User: The target is a LuxR family transcriptional regulator from Pseudomonadota.

Target sequence: MLGPGVDKGDLPKFTKRELDVLSWTSQGKTAWEVSVILGMSEKTVNFHLGNAMRKLGVTSKHQAVLKCVAAGLL

Starting nanobody, numbered sequentially: QVQLQESGGGLVQAGGSLRLSCAASGSTGSIHPSGWYRQAPGKQRELVAHSINEYLLTYADSVKGRFTISRDNAKNTVYLQMNSLKPEDTAVYYCNAAVDDDPDYVTLYWGQGTQVTVSS

The predicted pose of the binder on its target:
């Protein structure tokens, strides 16, 4: 289990779509590339990414990815 | 209610091989992303291998070429094949997996760990 003292704490609950978008974003894909991969509009990709960022309390996708990597999700 | 169970750890001589398994019970949803981490006494837990999906794999530099993460979707099981083991690989190995166990959400679970000890 995760140690409490050095990580960024527990992750919020993500929807499957939020996780899908975060996952490809962590690999350096642009919103357009993610939209093609997942078969959704770029606007919908940005909607899910924005929701994930809001749940994480961050203002950039880099910060979102870093938190998820630190917690062991990505 | 979902549990991750690691198995396959043990004592092995340097140069040997082990295969670790991590099985998700209590749910049959997706187990991606998933990964293997290890922690030696007095050290921080470190990433060993991670799989976002079957094509996006990441390995720690110290294990590249020796360890392979894989999975069996029919069994909801993630594996870590460890070849050419070194004493430095001695640690408790933990798996984790994001499990689709709710209609709306995905949850990250961690296993309890399995000891791997590599003797010289």
């Amino acid at each position: 289990m995760l140690g409490p003292g050095v990580d960024k704490g527990d992750l919020p609950k993500f929807t499957k779509r939020e996780l899908d978008v975060l996952s490809w974003t962590s690999q350096g894909k642009t919103a357009w590339e993610v939209s093609v991969i997942l078969g959704m509009s770029e606007k919908t990709v940005n909607f899910h990414l924005g929701n994930a960022m809001r749940k994480l309390g961050v203002t950039s996708k880099h910060q979102a990815v870093l938190k998820c990597v630190a917690a062991g999700l990505l | 209610q979902v549990q991750l169970q690691e198995s396959g750890g043990g004592l092995v001589q340097a140069g040997g091989s082990l295969r670790l398994s991590c099985a998700a019970s209590g749910s049959t949803g997706s187990i991606h992303p998933s990964g293997w981490y290890r922690q030696a006494p007095g050290k921080q837990r470190e990433l060993v291998a991670h799989s976002i999906n079957e094509y996006l794999l990441t390995y720690a530099d110290s294990v590249k070429g020796r360890f392979t993460i894989s999975r069996d979707n029919a069994k909801n099981t993630v594996y870590l094949q460890m070849n050419s083991l070194k004493p430095e690989d001695t640690a408790v190995y933990y798996c984790n997996a994001a499990v689709d166990d709710d209609p709306d959400y995905v949850t990250l679970y961690w296993g309890q760990g399995t000891q791997v000890t590599v003797s010289s």

Reply: All structures and binding effects here are predicted from modelled interfaces, not measured.

User: The binder's Ile52 grazes target Ser23, Ser26 and Gln27, and its Tyr105 rests on target Lys13 and Thr15. Is Ile52Asp/Tyr105Met predicted to bind more tightly?

Reply: No, predicted binding is far weaker, and the starting design remains the template. No reliable pose emerges, so the cause is unclear.

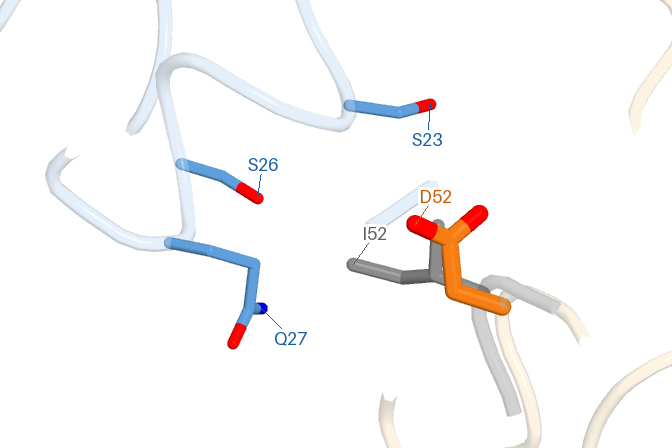
Ile52Asp overlaid on the earlier pose near Ser23, Ser26 and Gln27, with the old side chain gray, the new orange and target residues blue. Throughout, dashed lines are the polar contacts of just the one model drawn; the text goes by what most predictions agree on, which may be fewer bonds.

User: Is the target expected to be bound less tightly after Ser34Ala/Leu56Ile/Thr107Ala? Only Leu56 has steady partners, target Trp24 and Gln27.

Reply: No, more tightly in the prediction, so this becomes the template. Ile56 keeps both partners, and Ala107 brushes target Lys13. Binder Asp100 and Asp101 gain salt bridges to target Lys16 and Lys13, respectively, which may explain the improvement.

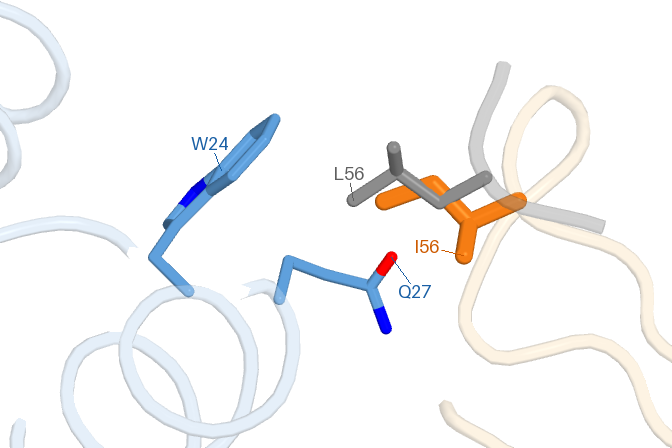
Leu56Ile beside target Trp24 and Gln27.

User: Would you expect Asp101Pro/Asp104Glu/Tyr105Leu to help? In CDR3, Asp101 pairs with target Lys13, Asp104 skims target residues 14–16, and Tyr105 covers 13–15.

Reply: No, it should hinder engagement. Glu104 changes little, but Pro101 forfeits the salt bridge and Leu105 loses target Phe14. Either loss could matter.

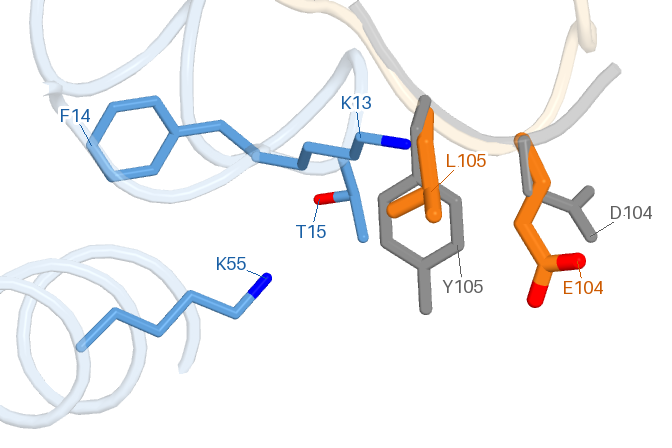
Tyr105Leu and Asp104Glu near target Lys13, Phe14, Thr15 and Lys55.

User: Is Thr28Ile/Ile52Leu predicted to bind more tightly than the template? Thr28 has no steady partner, while Ile52, in CDR2, now leans on target Gln27.

Reply: Yes, predicted binding is tighter, and both mutations carry forward. Ile28 makes no lasting contact, but Leu52 reaches target Ser23 as well as Gln27. Leucine's branching, farther from the backbone, may suit this helix face better.

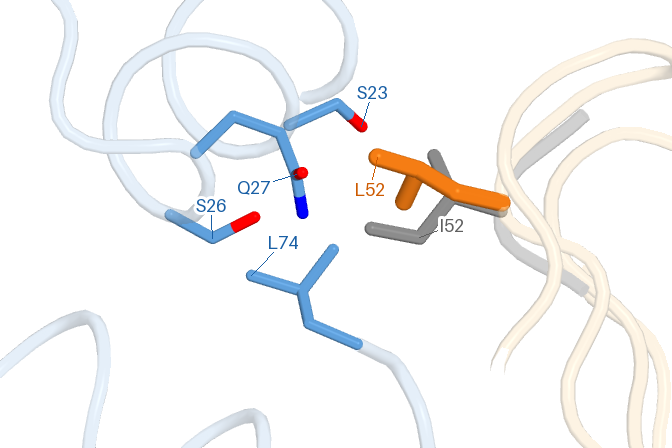
Ile52Leu among target Ser23, Ser26, Gln27 and Leu74.

User: Will modelled binding be looser after His32Tyr/Leu52Pro/Asp102Ser? His32 touches target Leu19, Leu52 spans target Ser23 and Gln27, and Asp102 has no partner.

Reply: Yes, much looser in the model. Tyr32 meets target Lys16 instead of Leu19, while Pro52 forms a backbone hydrogen bond to Ser23 but leaves Gln27. Lost nonpolar packing is a plausible cause.

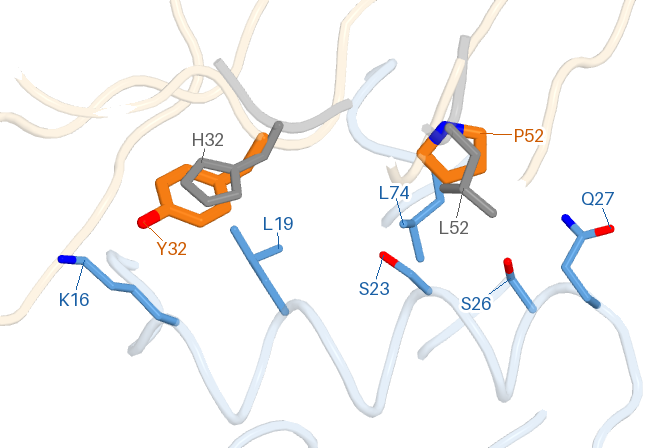
Leu52Pro and His32Tyr with target Lys16, Leu19, Ser23 and Gln27.

User: Should Val99Leu/Asp102Ser/Val106Ile help? Of these CDR3 residues, only Val106 engages, lying against target Lys16 and Leu19 and hydrogen-bonding backbone to backbone with Phe14.

Reply: Yes, it should help, and it becomes the template. Ile106 keeps those contacts, while Leu99 and Ser102 make no steady ones. Isoleucine's extra carbon may fill the site better, though no single mutation can be credited.

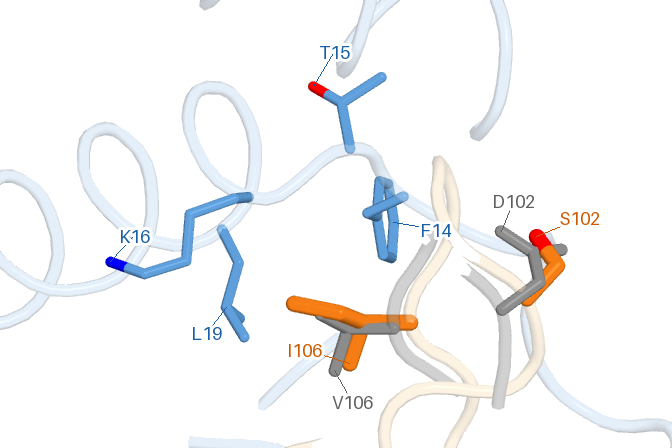
Val106Ile and Asp102Ser near target Phe14, Thr15, Lys16 and Leu19.

User: Is Pro33Ala/Ile56Thr/Ile106Val expected to bind more tightly? Pro33, in CDR1, sits on target Leu19, Ile56 on Trp24 and Gln27, and Ile106 on Lys16 and Leu19.

Reply: No, predicted binding is weaker. Val106 retains its partners, but Ala33 leaves Leu19 and Thr56 only grazes Gln27. Binder Tyr37 also loses its hydrogen bond to target Gly72. Smaller side chains probably cover the helix less well.

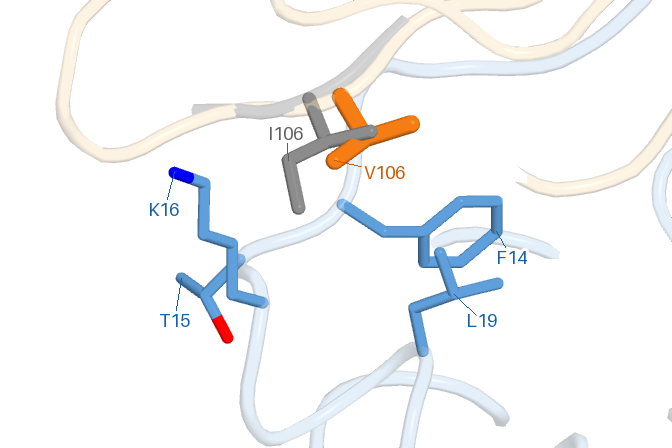
Ile106Val beside target Phe14, Thr15, Lys16 and Leu19.

User: Is the target predicted to be held less tightly after Asp101Tyr/Tyr105Phe/Leu108Phe? Asp101 pairs with target Lys13, Tyr105 touches Lys13 and Thr15, and Leu108 meets Leu73.

Reply: Yes, far less tightly, by prediction. Tyr101 trades the salt bridge for a hydrogen bond, and Phe105 loses Lys13. Phe108 adds target Leu11, Ala71 and Gly72, but that may not offset a poorer hold on the lysine.

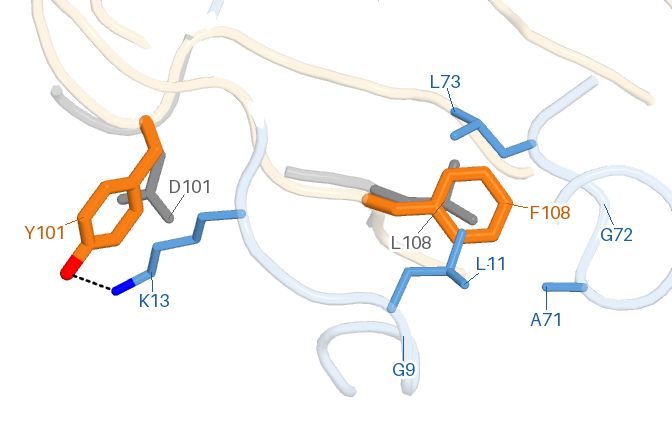
Leu108Phe and Asp101Tyr with target Leu11, Lys13, Ala71, Gly72 and Leu73.

User: Would Leu52Ile/Asn96Val/Ile106Arg help? Leu52 contacts target Ser23 and Gln27, Asn96 hydrogen-bonds to the target's Gly72 backbone, and Ile106 contacts Lys16 and Leu19.

Reply: No, it should hinder engagement greatly. Val96 cannot make that bond, and binder Tyr37 loses its own to Gly72. Ile52 swaps Gln27 for target Leu74. Arg106 parts from Lys16, perhaps because like charges repel.

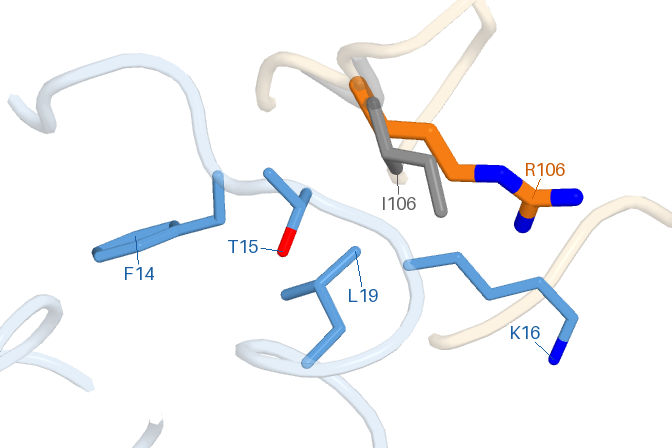
Ile106Arg near target Phe14, Thr15, Lys16 and Leu19.

User: Is Pro33Phe/Asp104Met/Ile106Trp predicted to bind more tightly? Pro33 and Ile106 share target Leu19, and Asp104 skims target residues 14–16.

Reply: No, predicted binding is far weaker, with no dependable pose. Large rings might crowd Leu19, but that is conjecture.

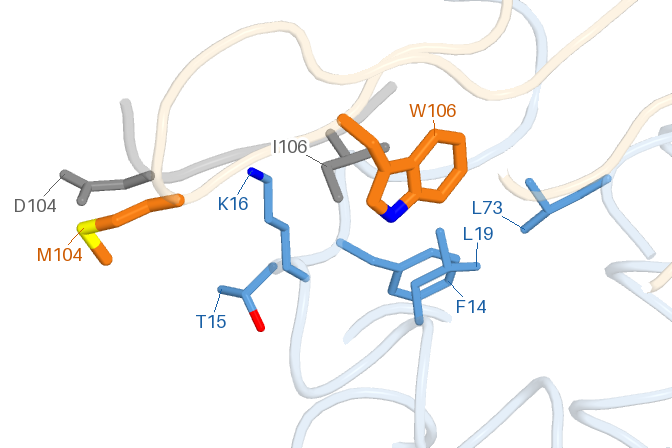
Ile106Trp and Asp104Met with target Phe14, Thr15, Lys16, Leu19 and Leu73.

User: Will computed binding be looser after Leu108Tyr/Tyr109Phe? Leu108 rests against target Leu73, and Tyr109 has no steady partner.

Reply: Yes, much looser in the prediction. Tyr108 keeps Leu73 and adds contacts including backbone hydrogen bonds to target Gly9 and Ala71, while Phe109 meets target Lys8. These gains do not explain the decline.

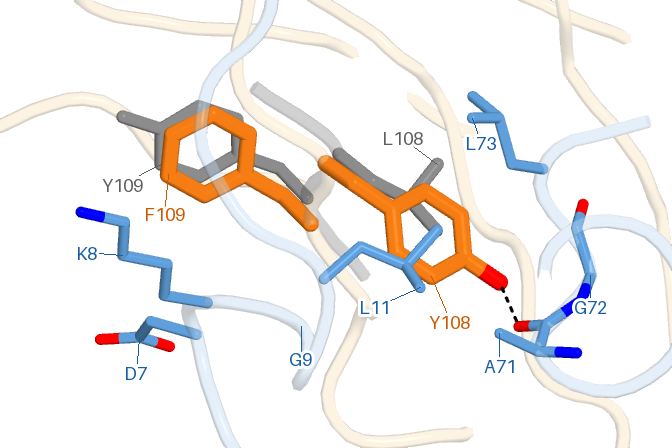
Leu108Tyr and Tyr109Phe near target Lys8, Gly9, Leu11, Ala71 and Leu73.

User: Should Ile56Ser/Ile106Val/Leu108Tyr help? The old residues touch target Trp24 and Gln27, Lys16 and Leu19, and Leu73, respectively.

Reply: No, it should hinder engagement severely. Ser56 hydrogen-bonds to Gln27 but abandons Trp24, likely a poor exchange. Val106 keeps its partners, and Tyr108 again reaches the target's N-terminal stretch, which may be costly to pin down.

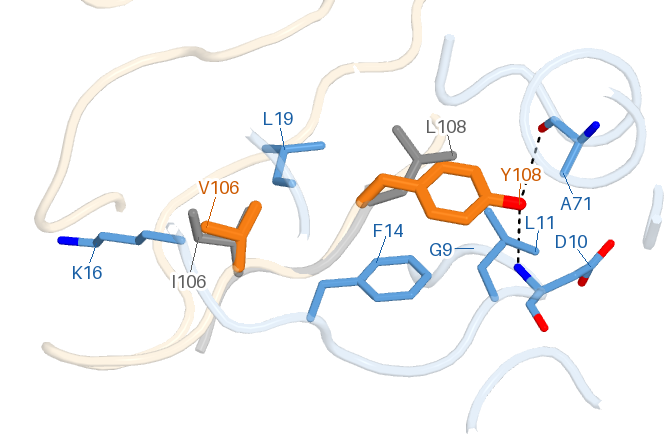
Leu108Tyr and Ile106Val with target Gly9, Asp10, Leu11, Lys16, Leu19 and Ala71.

User: Is His32Phe/His50Ala/Leu108Met expected to bind more tightly? His32 touches target Lys16 and Leu19, His50 touches target Leu74 and hydrogen-bonds to Leu73's backbone, and Leu108 meets Leu73.

Reply: No, predicted binding is far weaker, and the pose is uncertain. Alanine cannot supply His50's hydrogen bond, which is one possible cause.

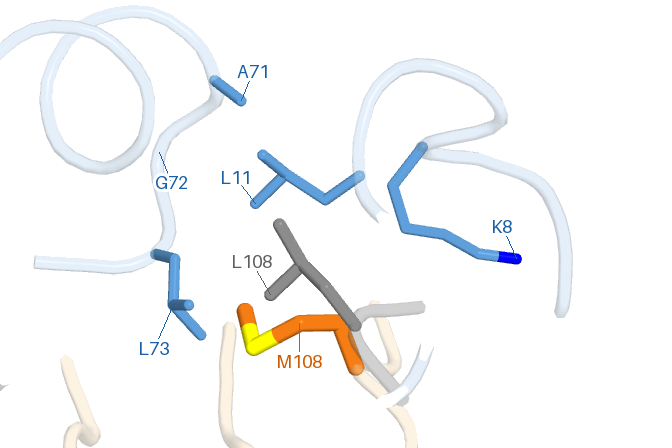
Leu108Met near target Lys8, Leu11, Ala71, Gly72 and Leu73.

User: Is the target predicted to be bound less tightly after Pro33Ala/Leu52Asp/Glu54Asp? Pro33 contacts target Leu19, Leu52 contacts Ser23 and Gln27, and Glu54 has no partner.

Reply: Yes, far less tightly in the model. Asp54 gains a hydrogen bond to Gln27, but Ala33 and Asp52 lose their former partners, and binder Tyr37 again releases target Gly72. This helix face seems to prefer nonpolar cover.

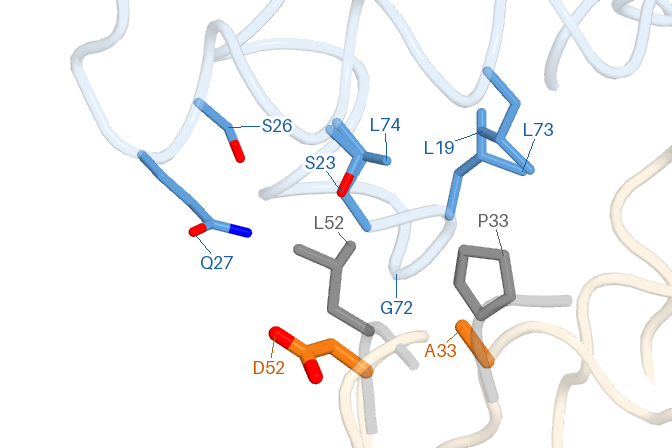
Leu52Asp and Pro33Ala with target Leu19, Ser23, Gln27, Gly72 and Leu74.

User: Would Ile106Val/Leu108His/Tyr109Asn help? Ile106 lies against target Lys16 and Leu19, Leu108 against Leu73, and Tyr109 has no partner.

Reply: No, it should hinder engagement considerably. Val106 holds its place and Asn109 stays unengaged. His108 spreads onto target Leu11 and Gly72, while binder Tyr37 loses its Gly72 bond. A ring may fit this corner less well than leucine.

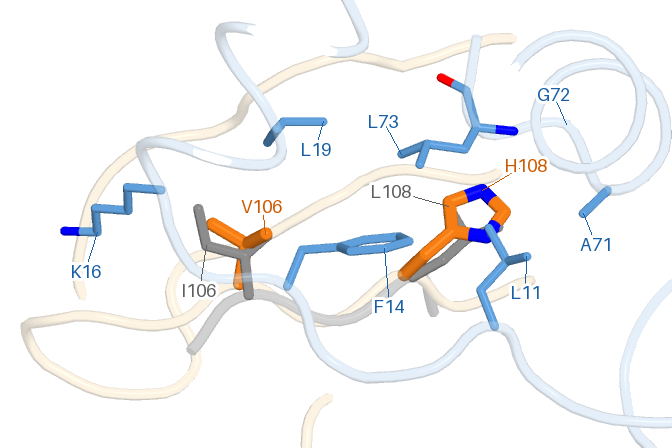
Ile106Val and Leu108His near target Leu11, Phe14, Leu19, Gly72 and Leu73.

User: Is Ala98Gly/Asp101Asn/Ile106Leu predicted to bind more tightly? Ala98 brushes target Leu19 and Leu73, Asp101 pairs with Lys13, and Ile106 contacts Phe14, Lys16 and Leu19.

Reply: No, predicted binding is far weaker, without a trustworthy pose. Asparagine removes the charge facing Lys13 and glycine could loosen CDR3, but neither explanation is established.

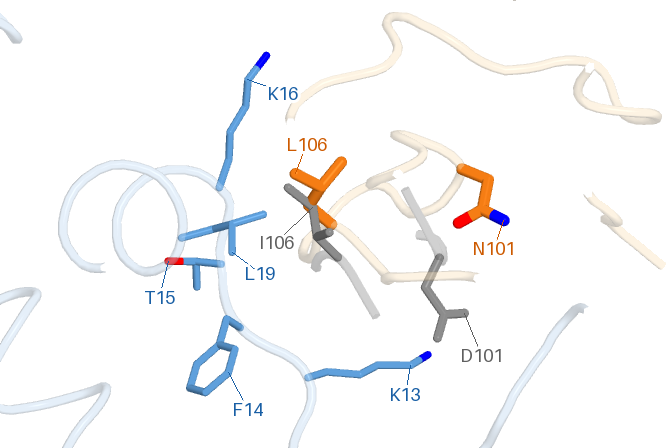
Ile106Leu and Asp101Asn with target Lys13, Phe14, Lys16 and Leu19.

User: Will modelled binding be looser after Pro33Ile/Ile106Val? Both old residues touch target Leu19, and Ile106 also meets Lys16.

Reply: Yes, much looser by prediction. Ile33 keeps Leu19 and adds target Leu73, but Val106 loses Lys16 and binder Leu52 leaves target Ser23. Valine served in earlier templates, so losing proline's compact, rigid shape seems the likelier cause.

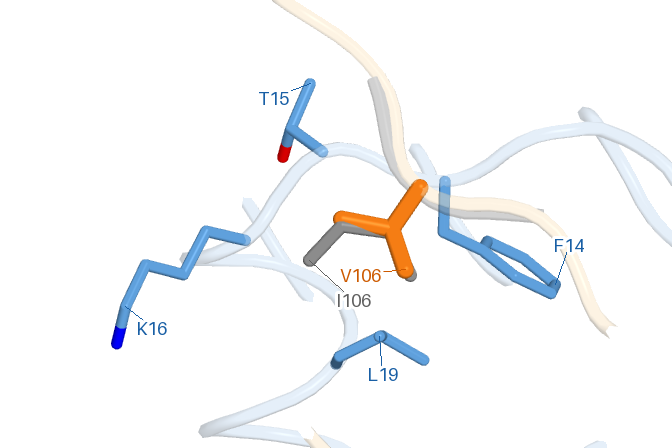
Ile106Val beside target Phe14, Thr15, Lys16 and Leu19.

User: Which candidate is best overall, and what does this target want?

Reply: The template carrying Thr28Ile/Ser34Ala/Ile52Leu/Leu56Ile/Val99Leu/Asp102Ser/Val106Ile/Thr107Ala is predicted to bind far better than the start, with a confidently modelled interface.

Its sequence: QVQLQESGGGLVQAGGSLRLSCAASGSIGSIHPAGWYRQAPGKQRELVAHSLNEYILTYADSVKGRFTISRDNAKNTVYLQMNSLKPEDTAVYYCNAALDDSPDYIALYWGQGTQVTVSS

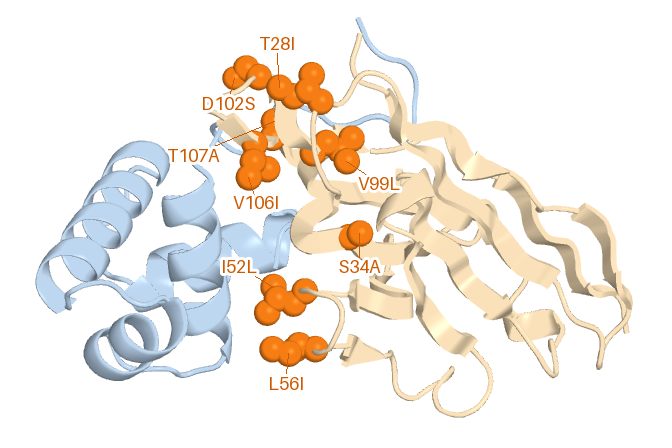
The final complex, with the target pale blue, the binder pale orange and changed side chains as orange spheres.

The predictions favor moderately sized nonpolar side chains along the target's helix: binder Pro33 and Ile106 at Leu19, Leu52 at Ser23 and Gln27, and Ile56 at Trp24 and Gln27. Binder His32 adds cover over Lys16 and Leu19.

At the target's Lys13–Thr15 loop, they favor acidic Asp101, aromatic Tyr105 and the backbone hydrogen bond from position 106. At its C-terminal end, they favor binder Tyr37, His50 and Asn96 hydrogen-bonding to the Gly72 and Leu73 backbone, with Leu108 against Leu73.

They disfavor replacing Pro33 or Leu108, removing the charge at 101, polar residues at 52 or 56, and arginine or tryptophan at 106. These mutations all come in combinations, so individual effects remain inferences, and extra contacts alone do not ensure tighter predicted binding.